# Reading a minibinder's interface with RsmG

The target is ribosomal RNA small subunit methyltransferase G (RsmG) from Mycobacterium bovis. The site combines a helix and loop near its N-terminus with residues from farther along the chain, and an 80-residue minibinder faces it mainly with its first two helices.

Target sequence: MSPIEPAASAIFGPRLGLARRYAEALAGPGVERGLVGPREVGRLWDRHLLNCAVIGELLERGDRVVDIGSGAGLPGVPLAIARPDLQVVLLEPLLRRTEFLREMVTDLGVAVEIVRGRAEESWVQDQLGGSDAAVSRAVAALDKLTKWSMPLIRPNGRMLAIKGERAHDEVREHRRVMIASGAVDVRVVTCGANYLRPPATVVFARRGKQIARGSARMASGGTA

Starting binder: MTVEELVLSILLKMMRLYELMAAEGVPEDTQYKIHMLMIEGLRGSPEAIETLEREAPKFSPEVRAVLEEIIADLREKLRR

All structures and binding effects here are computed, not measured. Each variant is made from the template, the best design so far, and compared with it. Mutations always belong to the binder.

## Around target P6 and P14

Problem: L11I/R43S: keep or toss, going by predicted binding?

Solution: Keep; predicted binding improves slightly, and this variant becomes the template. Leucine at position 11, in binder helix 1, rests against target P6 and Y195, and isoleucine reaches target A10 as well. In helix 2, serine gives up the contact that binder R43 makes with target E57. Isoleucine may fit its nonpolar surroundings better, but neither mutation is tested alone.

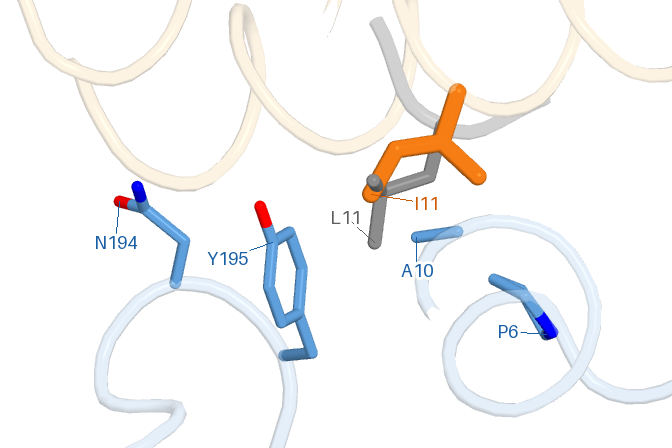
L11I, with the old side chain in gray, the new one in orange, and target P6, A10, N194 and Y195 in blue. Throughout, dashed lines are the polar contacts of just the one model drawn; the description keeps to bonds found in a majority of the models.

Problem: True or false: I11L/H35T would boost the binder's predicted affinity.

Solution: False; predicted affinity stays about level, and the template stands. Returning to leucine loses that position's contact with target A10, which binder M14 picks up. Binder H35 lies against target G13 and P14, whereas the shorter threonine only grazes them. Small shifts elsewhere may offset these losses.

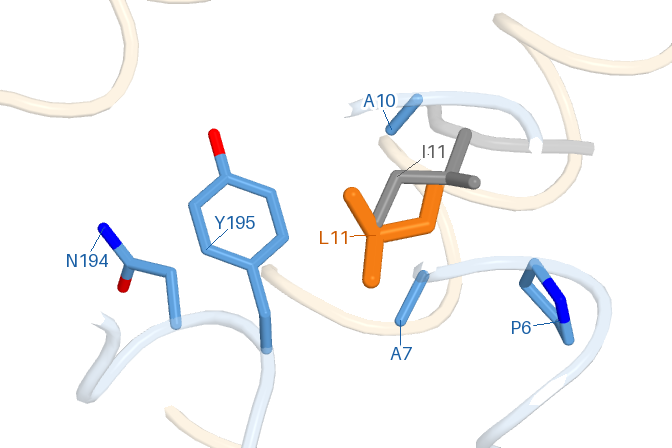
I11L beside target P6, A7, A10, N194 and Y195.

Problem: Is the A23E/Q31M variant expected to be a better binder than the template?

Solution: No, it is predicted to be a poorer one and is set aside. Binder position 23 has no lasting contact with the target as alanine or glutamate, and methionine at 31 meets target P14 just as glutamine does. Binder Y32 even gains a hydrogen bond to target R83. The contacts do not explain this decline.

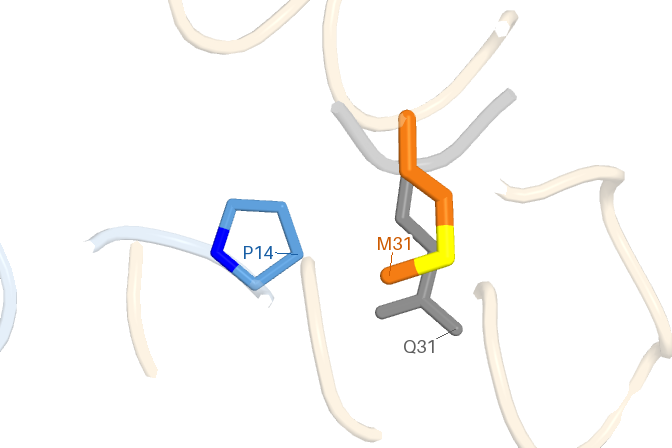
Q31M next to target P14.

Problem: Tighter or looser predicted binding after H35L/L42N?

Solution: Far looser, by prediction, so the template stays. In the template, binder H35 covers target G13 and P14, and binder L42 leans on target Y195. The variant cannot be placed reliably on the target, so its contacts are unknown. It removes both a polar ring and a hydrophobic side chain from helix 2, and either loss could be responsible.

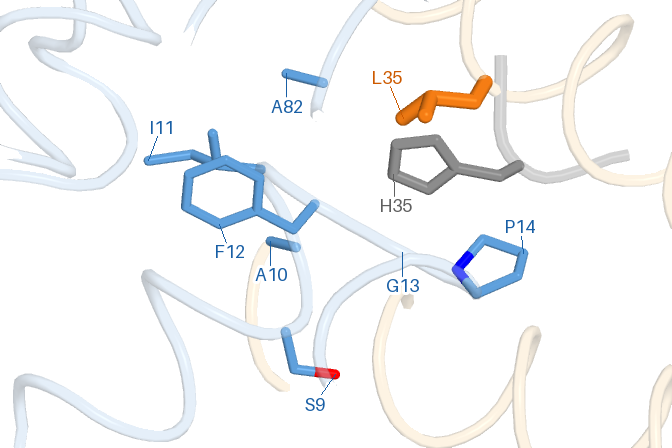
H35L with target S9 through P14 and A82.

Problem: Is predicted binding gained or reduced with M15H/Y18L/M36Y?

Solution: Neither; predicted binding is about unchanged, and the mutations are not adopted. Histidine at binder position 15 turns a simple contact with target S9 into a hydrogen bond and touches target I4. Leucine at 18 still covers target G13 and P14, while tyrosine at 36 keeps target R83 and adds R61. Binder Y32 shifts from target P84 and D85 to P14 and R15. The interface appears to tolerate this combination.

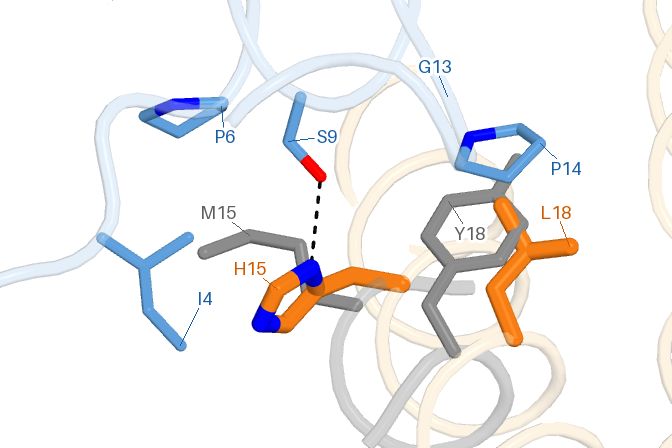
M15H and Y18L facing target I4, P6, S9, G13 and P14.

Problem: I11V/I39D/K77T: keep or toss, as far as modelled binding goes?

Solution: Toss; modelled binding worsens sharply. Valine preserves the contacts of binder I11, and threonine at 77 loses only a faint touch on target N194. At binder position 39, aspartate replaces nonpolar contact with target Y195 by a hydrogen bond. It also brings a negative charge near target E57, so repulsion is a plausible cause, although this variant does not isolate it.

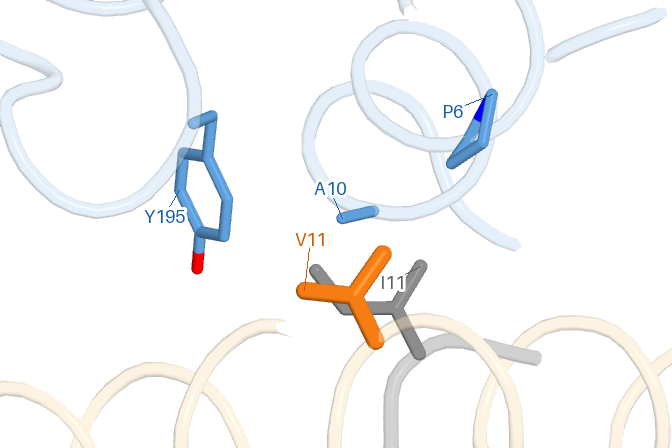
I11V among target P6, A10 and Y195.

## The target loops at R15 and P84

Problem: True or false: Q31F/M36W would raise computed affinity for the target.

Solution: False; computed affinity falls a long way, and the variant is dropped. The new rings keep the old partners, target P14 for binder position 31 and target R83 for 36. Nearby, binder Y18 loses target P14, and binder Y32 trades its hydrogen bond with target D85 for one with R15. The added bulk may disturb its neighbours, but the contacts alone hardly account for so large a fall.

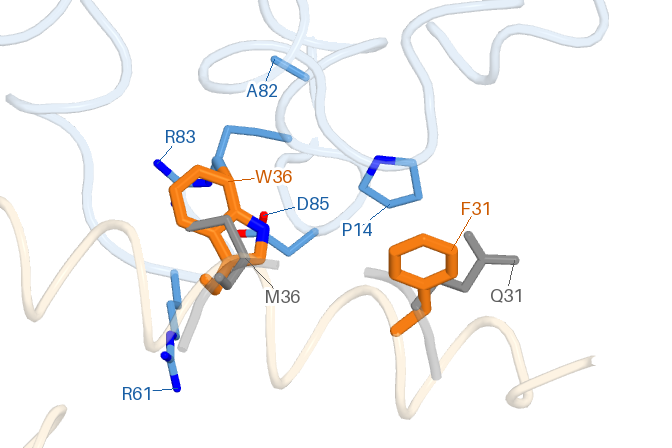
M36W and Q31F near target P14, R61, A82, R83 and D85.

Problem: Would you expect the V7H/Y32M variant to bind better than the template?

Solution: No, it is predicted to bind slightly less well, so the template remains. Histidine at binder position 7 keeps valine's contact with target N194, hydrogen-bonds to that residue's backbone and reaches target Y195. Methionine at 32 touches target P14, R15 and P84 but lacks tyrosine's hydrogen bond to target D85. A salt bridge also appears between binder E40 and target R61. Added contacts need not add up to a better design.

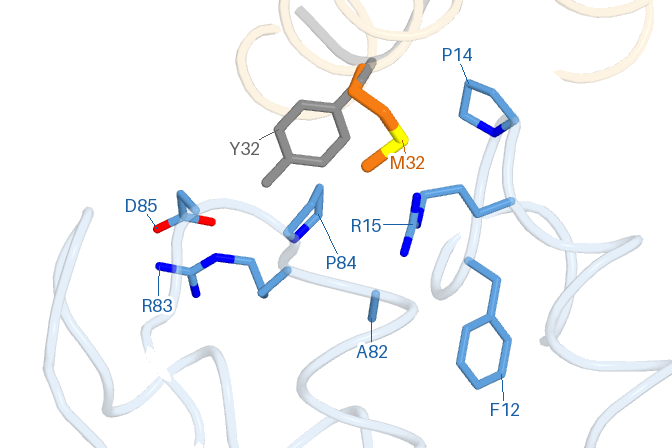
Y32M amid target P14, R15, R83, P84 and D85.

Problem: Is modelled binding tighter or looser after E4Y/Y18E/Y32A?

Solution: Modelled binding is much looser, and nothing is carried forward. Tyrosine at binder position 4 settles against target R197, which glutamate only brushes. However, glutamate at 18 keeps target G13 and loses P14, while alanine at 32 leaves target P84 and D85 altogether. Stripping two large side chains away from target prolines probably costs nonpolar contact, though their shares cannot be separated.

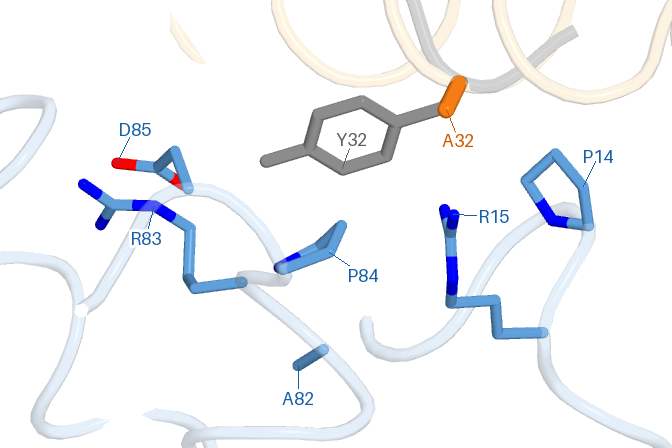
Y32A with target P14, R15 and A82 through D85.

Problem: Does Y32I gain or reduce predicted binding?

Solution: Neither; the prediction is about the same, and the template keeps Y32. Isoleucine holds on to target P84 and adds target R15, but cannot hydrogen-bond to target D85. This single mutation suggests that the bond is dispensable, at least when a sizeable hydrophobic side chain fills the position.

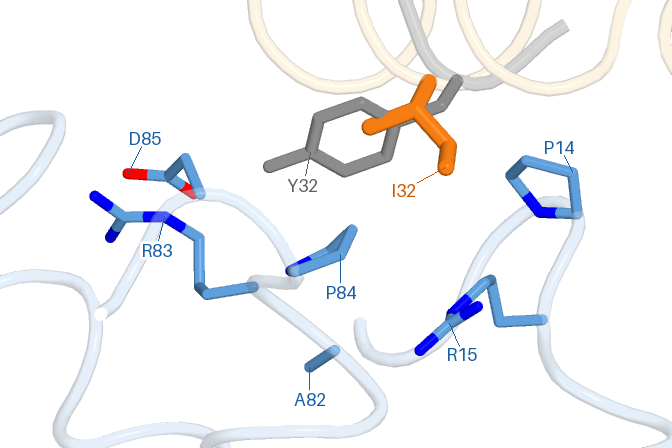
Y32I alongside target P14, R15, P84 and D85.

## Around target A10, E57 and Y195

Problem: I39W/L42Q: keep or toss, judged on computed binding?

Solution: Keep; computed binding improves slightly, giving a new template. Binder I39 touches only target Y195, whereas tryptophan also spans target I11, V54 and E57. Binder position 42 moves from target Y195 to N194, with a backbone hydrogen bond. The large ring plausibly fills space that isoleucine leaves open, but the gain belongs to the pair.

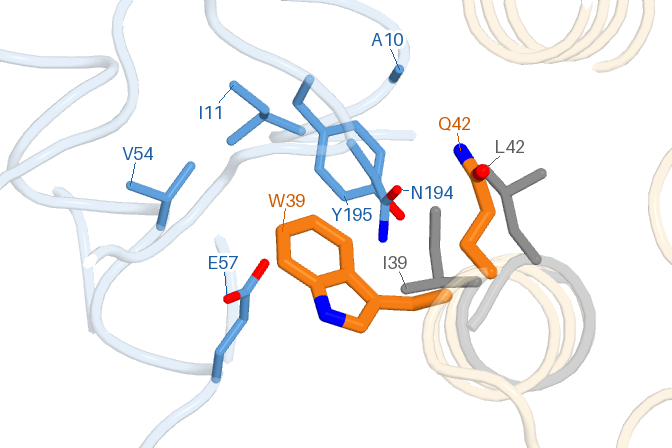
I39W and L42Q with target A10, I11, V54, E57, N194 and Y195.

Problem: True or false: W39F would increase predicted affinity.

Solution: False; predicted affinity drops steeply, so W39 stays. Phenylalanine retains target E57 and Y195 but no longer reaches target I11 or V54, and the salt bridge from binder E28 to target R15 disappears. The smaller ring also lacks tryptophan's NH group, which may make it a poor neighbour for the charged target E57.

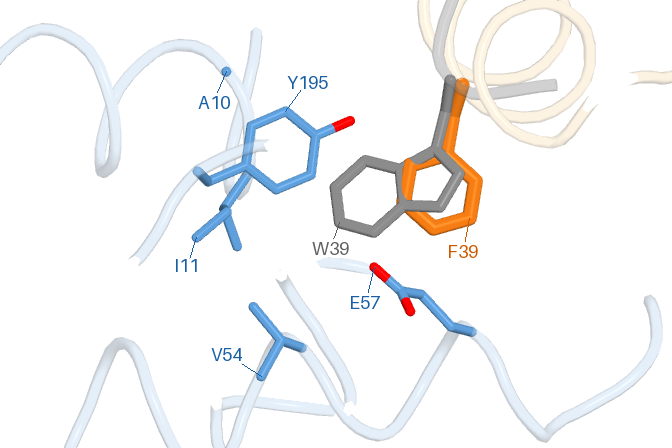
W39F facing target A10, I11, V54, E57 and Y195.

Problem: Is the M14V/Y32M variant predicted to outperform the template as a binder?

Solution: No, it is a poorer binder by prediction and is discarded. Binder M14 touches target A10 and Y195, while the shorter valine reaches only A10. Methionine at 32 again keeps target P84 and exchanges the bond to target D85 for contact with P14 and R15. Both variants containing Y32M lose ground, but each carries another mutation, so its role is uncertain.

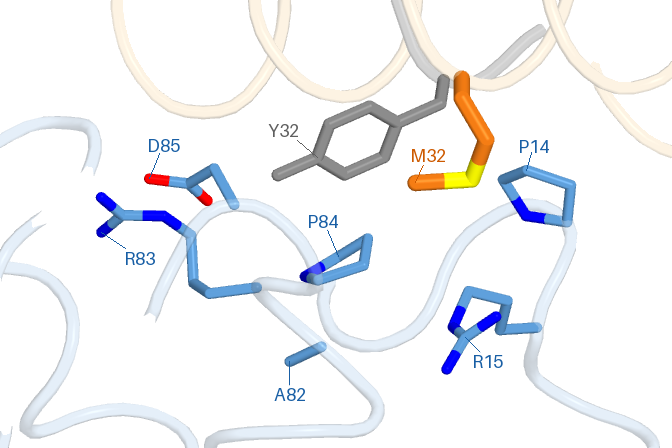
Y32M beside target P14, R15 and A82 through D85.

Problem: Should we expect tighter or looser binding after I11A/M15L?

Solution: Looser binding is predicted, and the template is unchanged. Alanine at binder position 11 keeps target P6 but falls short of A10 and Y195. Leucine at 15 keeps target S9 and finds I4, while losing methionine's contacts with target M1, E5 and P6. Together, these mutations seem to thin the hydrophobic face of binder helix 1.

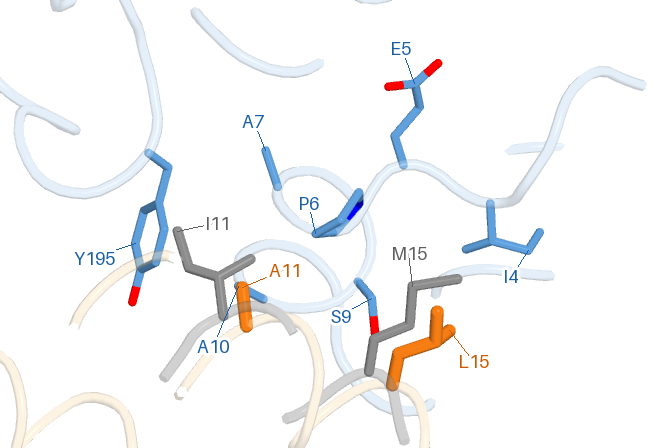
M15L and I11A against target I4, E5, P6, S9, A10 and Y195.

Problem: With W39N, is computed binding gained or reduced?

Solution: Computed binding is reduced, so tryptophan stays. Asparagine hydrogen-bonds to target Y195 but gives up target I11, V54 and E57, and binder Q42 loses its hold on target N194. The penalty is milder than with phenylalanine, which suggests that a polar group has value here as well as reach.

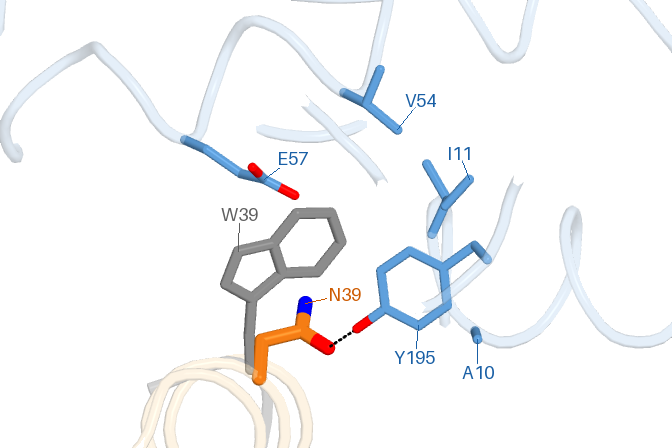
W39N near target A10, I11, V54, E57 and Y195.

Problem: W39Y: keep or toss, in terms of predicted binding?

Solution: Keep; predicted binding improves, and Y39 enters the template. Tyrosine lets go of target V54 but still lies against target I11, E57 and Y195, and it donates a hydrogen bond to E57. Binder Q42 also gains a hydrogen bond to target Y195. Phenylalanine differs from tyrosine only by the hydroxyl and fares far worse in the same background, so pairing that group with the target's carboxylate is the likely benefit.

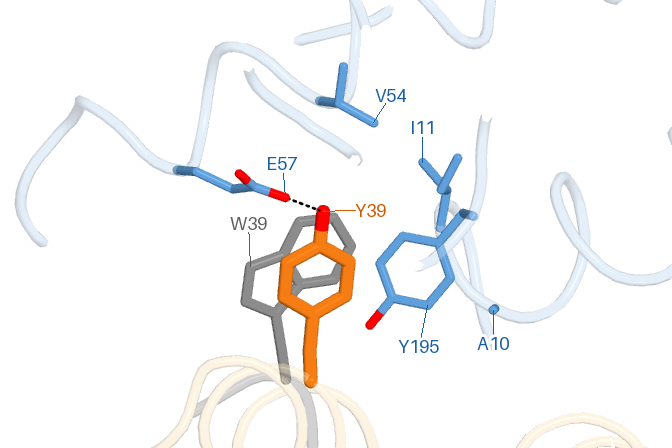
W39Y among target A10, I11, V54, E57 and Y195.

Problem: True or false: V7I/Y39R/Q42L would boost modelled affinity.

Solution: True, modelled affinity goes up, and this variant becomes the template. Arginine at binder position 39 replaces tyrosine's hydrogen bond to target E57 with a salt bridge, and hydrogen-bonds to target Y195 and the backbone of target I11. Isoleucine at 7 meets target N194 as valine does. Leucine at 42 loses glutamine's hydrogen bond to target Y195, but nestles against N194 and Y195 and keeps the backbone bond to N194. Charge pairing is an appealing explanation, although arginine is not tested alone.

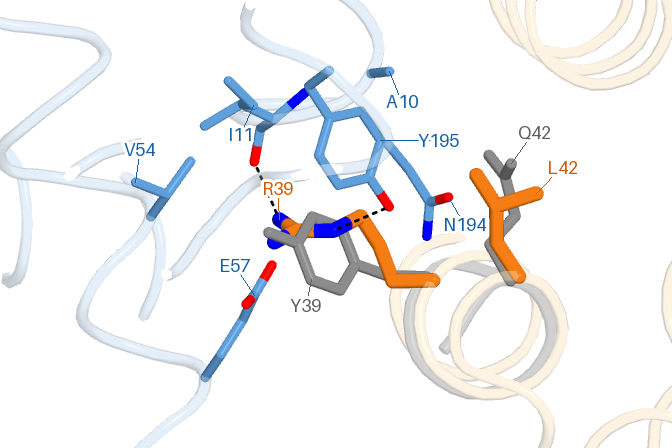
Y39R and Q42L with target A10, I11, V54, E57, N194 and Y195.

Problem: Does Y18S/R39F make a better predicted binder than the template?

Solution: No, it is predicted to be a far poorer one, and the template stands. Serine at binder position 18 loses target G13 and P14. Phenylalanine at 39 touches target E57 and Y195 but forms none of arginine's polar bonds, and binder I11 and L12 slip from target P6. The result agrees with W39F, though losing Y18 may also contribute.

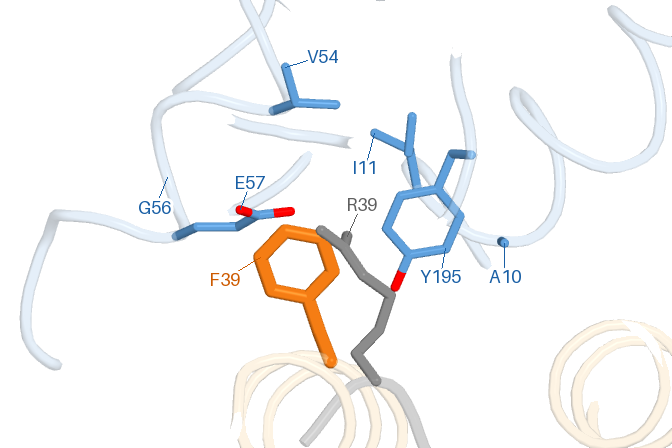
R39F beside target A10, I11, V54, G56, E57 and Y195.

## The whole interface

The best design overall is the V7I/Y39R/Q42L variant, which is predicted to bind far better than the starting binder and has a confidently modelled interface. Because position 42 returns to leucine, its net mutations are V7I/L11I/I39R/R43S.

Final binder: MTVEELILSIILKMMRLYELMAAEGVPEDTQYKIHMLMREGLSGSPEAIETLEREAPKFSPEVRAVLEEIIADLREKLRR

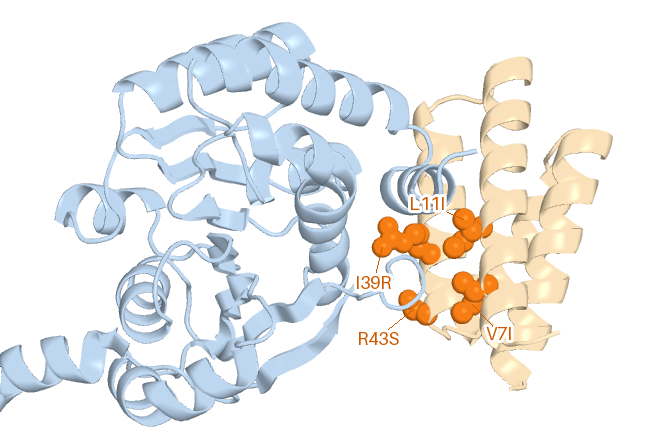
The final complex, with the target in pale blue, the binder in pale orange and the side chains that differ from the start as orange spheres.

The clearest preference is at binder position 39. The predictions favor a long side chain that can lie along target Y195 and offer a hydrogen-bond donor or positive charge to target E57. Tyrosine improves on tryptophan directly, and arginine belongs to the best combination.

Around it, the predictions favor a hydrophobic face. Binder I11, L12, M14 and M15 cover the target helix around P6 and A10, binder I7 meets target N194, and binder L42 meets both N194 and Y195. Binder Y18, Q31 and H35 gather around target P14, with H35 also hydrogen-bonding to the backbone of target I11. Binder Y32 and M36 face the target loop from R83 to D85, and isoleucine serves about as well at 32.

The predictions argue directly against phenylalanine or asparagine at binder position 39. Less certainly, because the mutations come in groups, they disfavor aspartate at 39, large rings at both 31 and 36, and H35L with L42N. On the same kind of evidence, they favor keeping substantial nonpolar surface at binder positions 11, 18 and 32, and avoiding alanine at 11 or 32 and serine or glutamate at 18.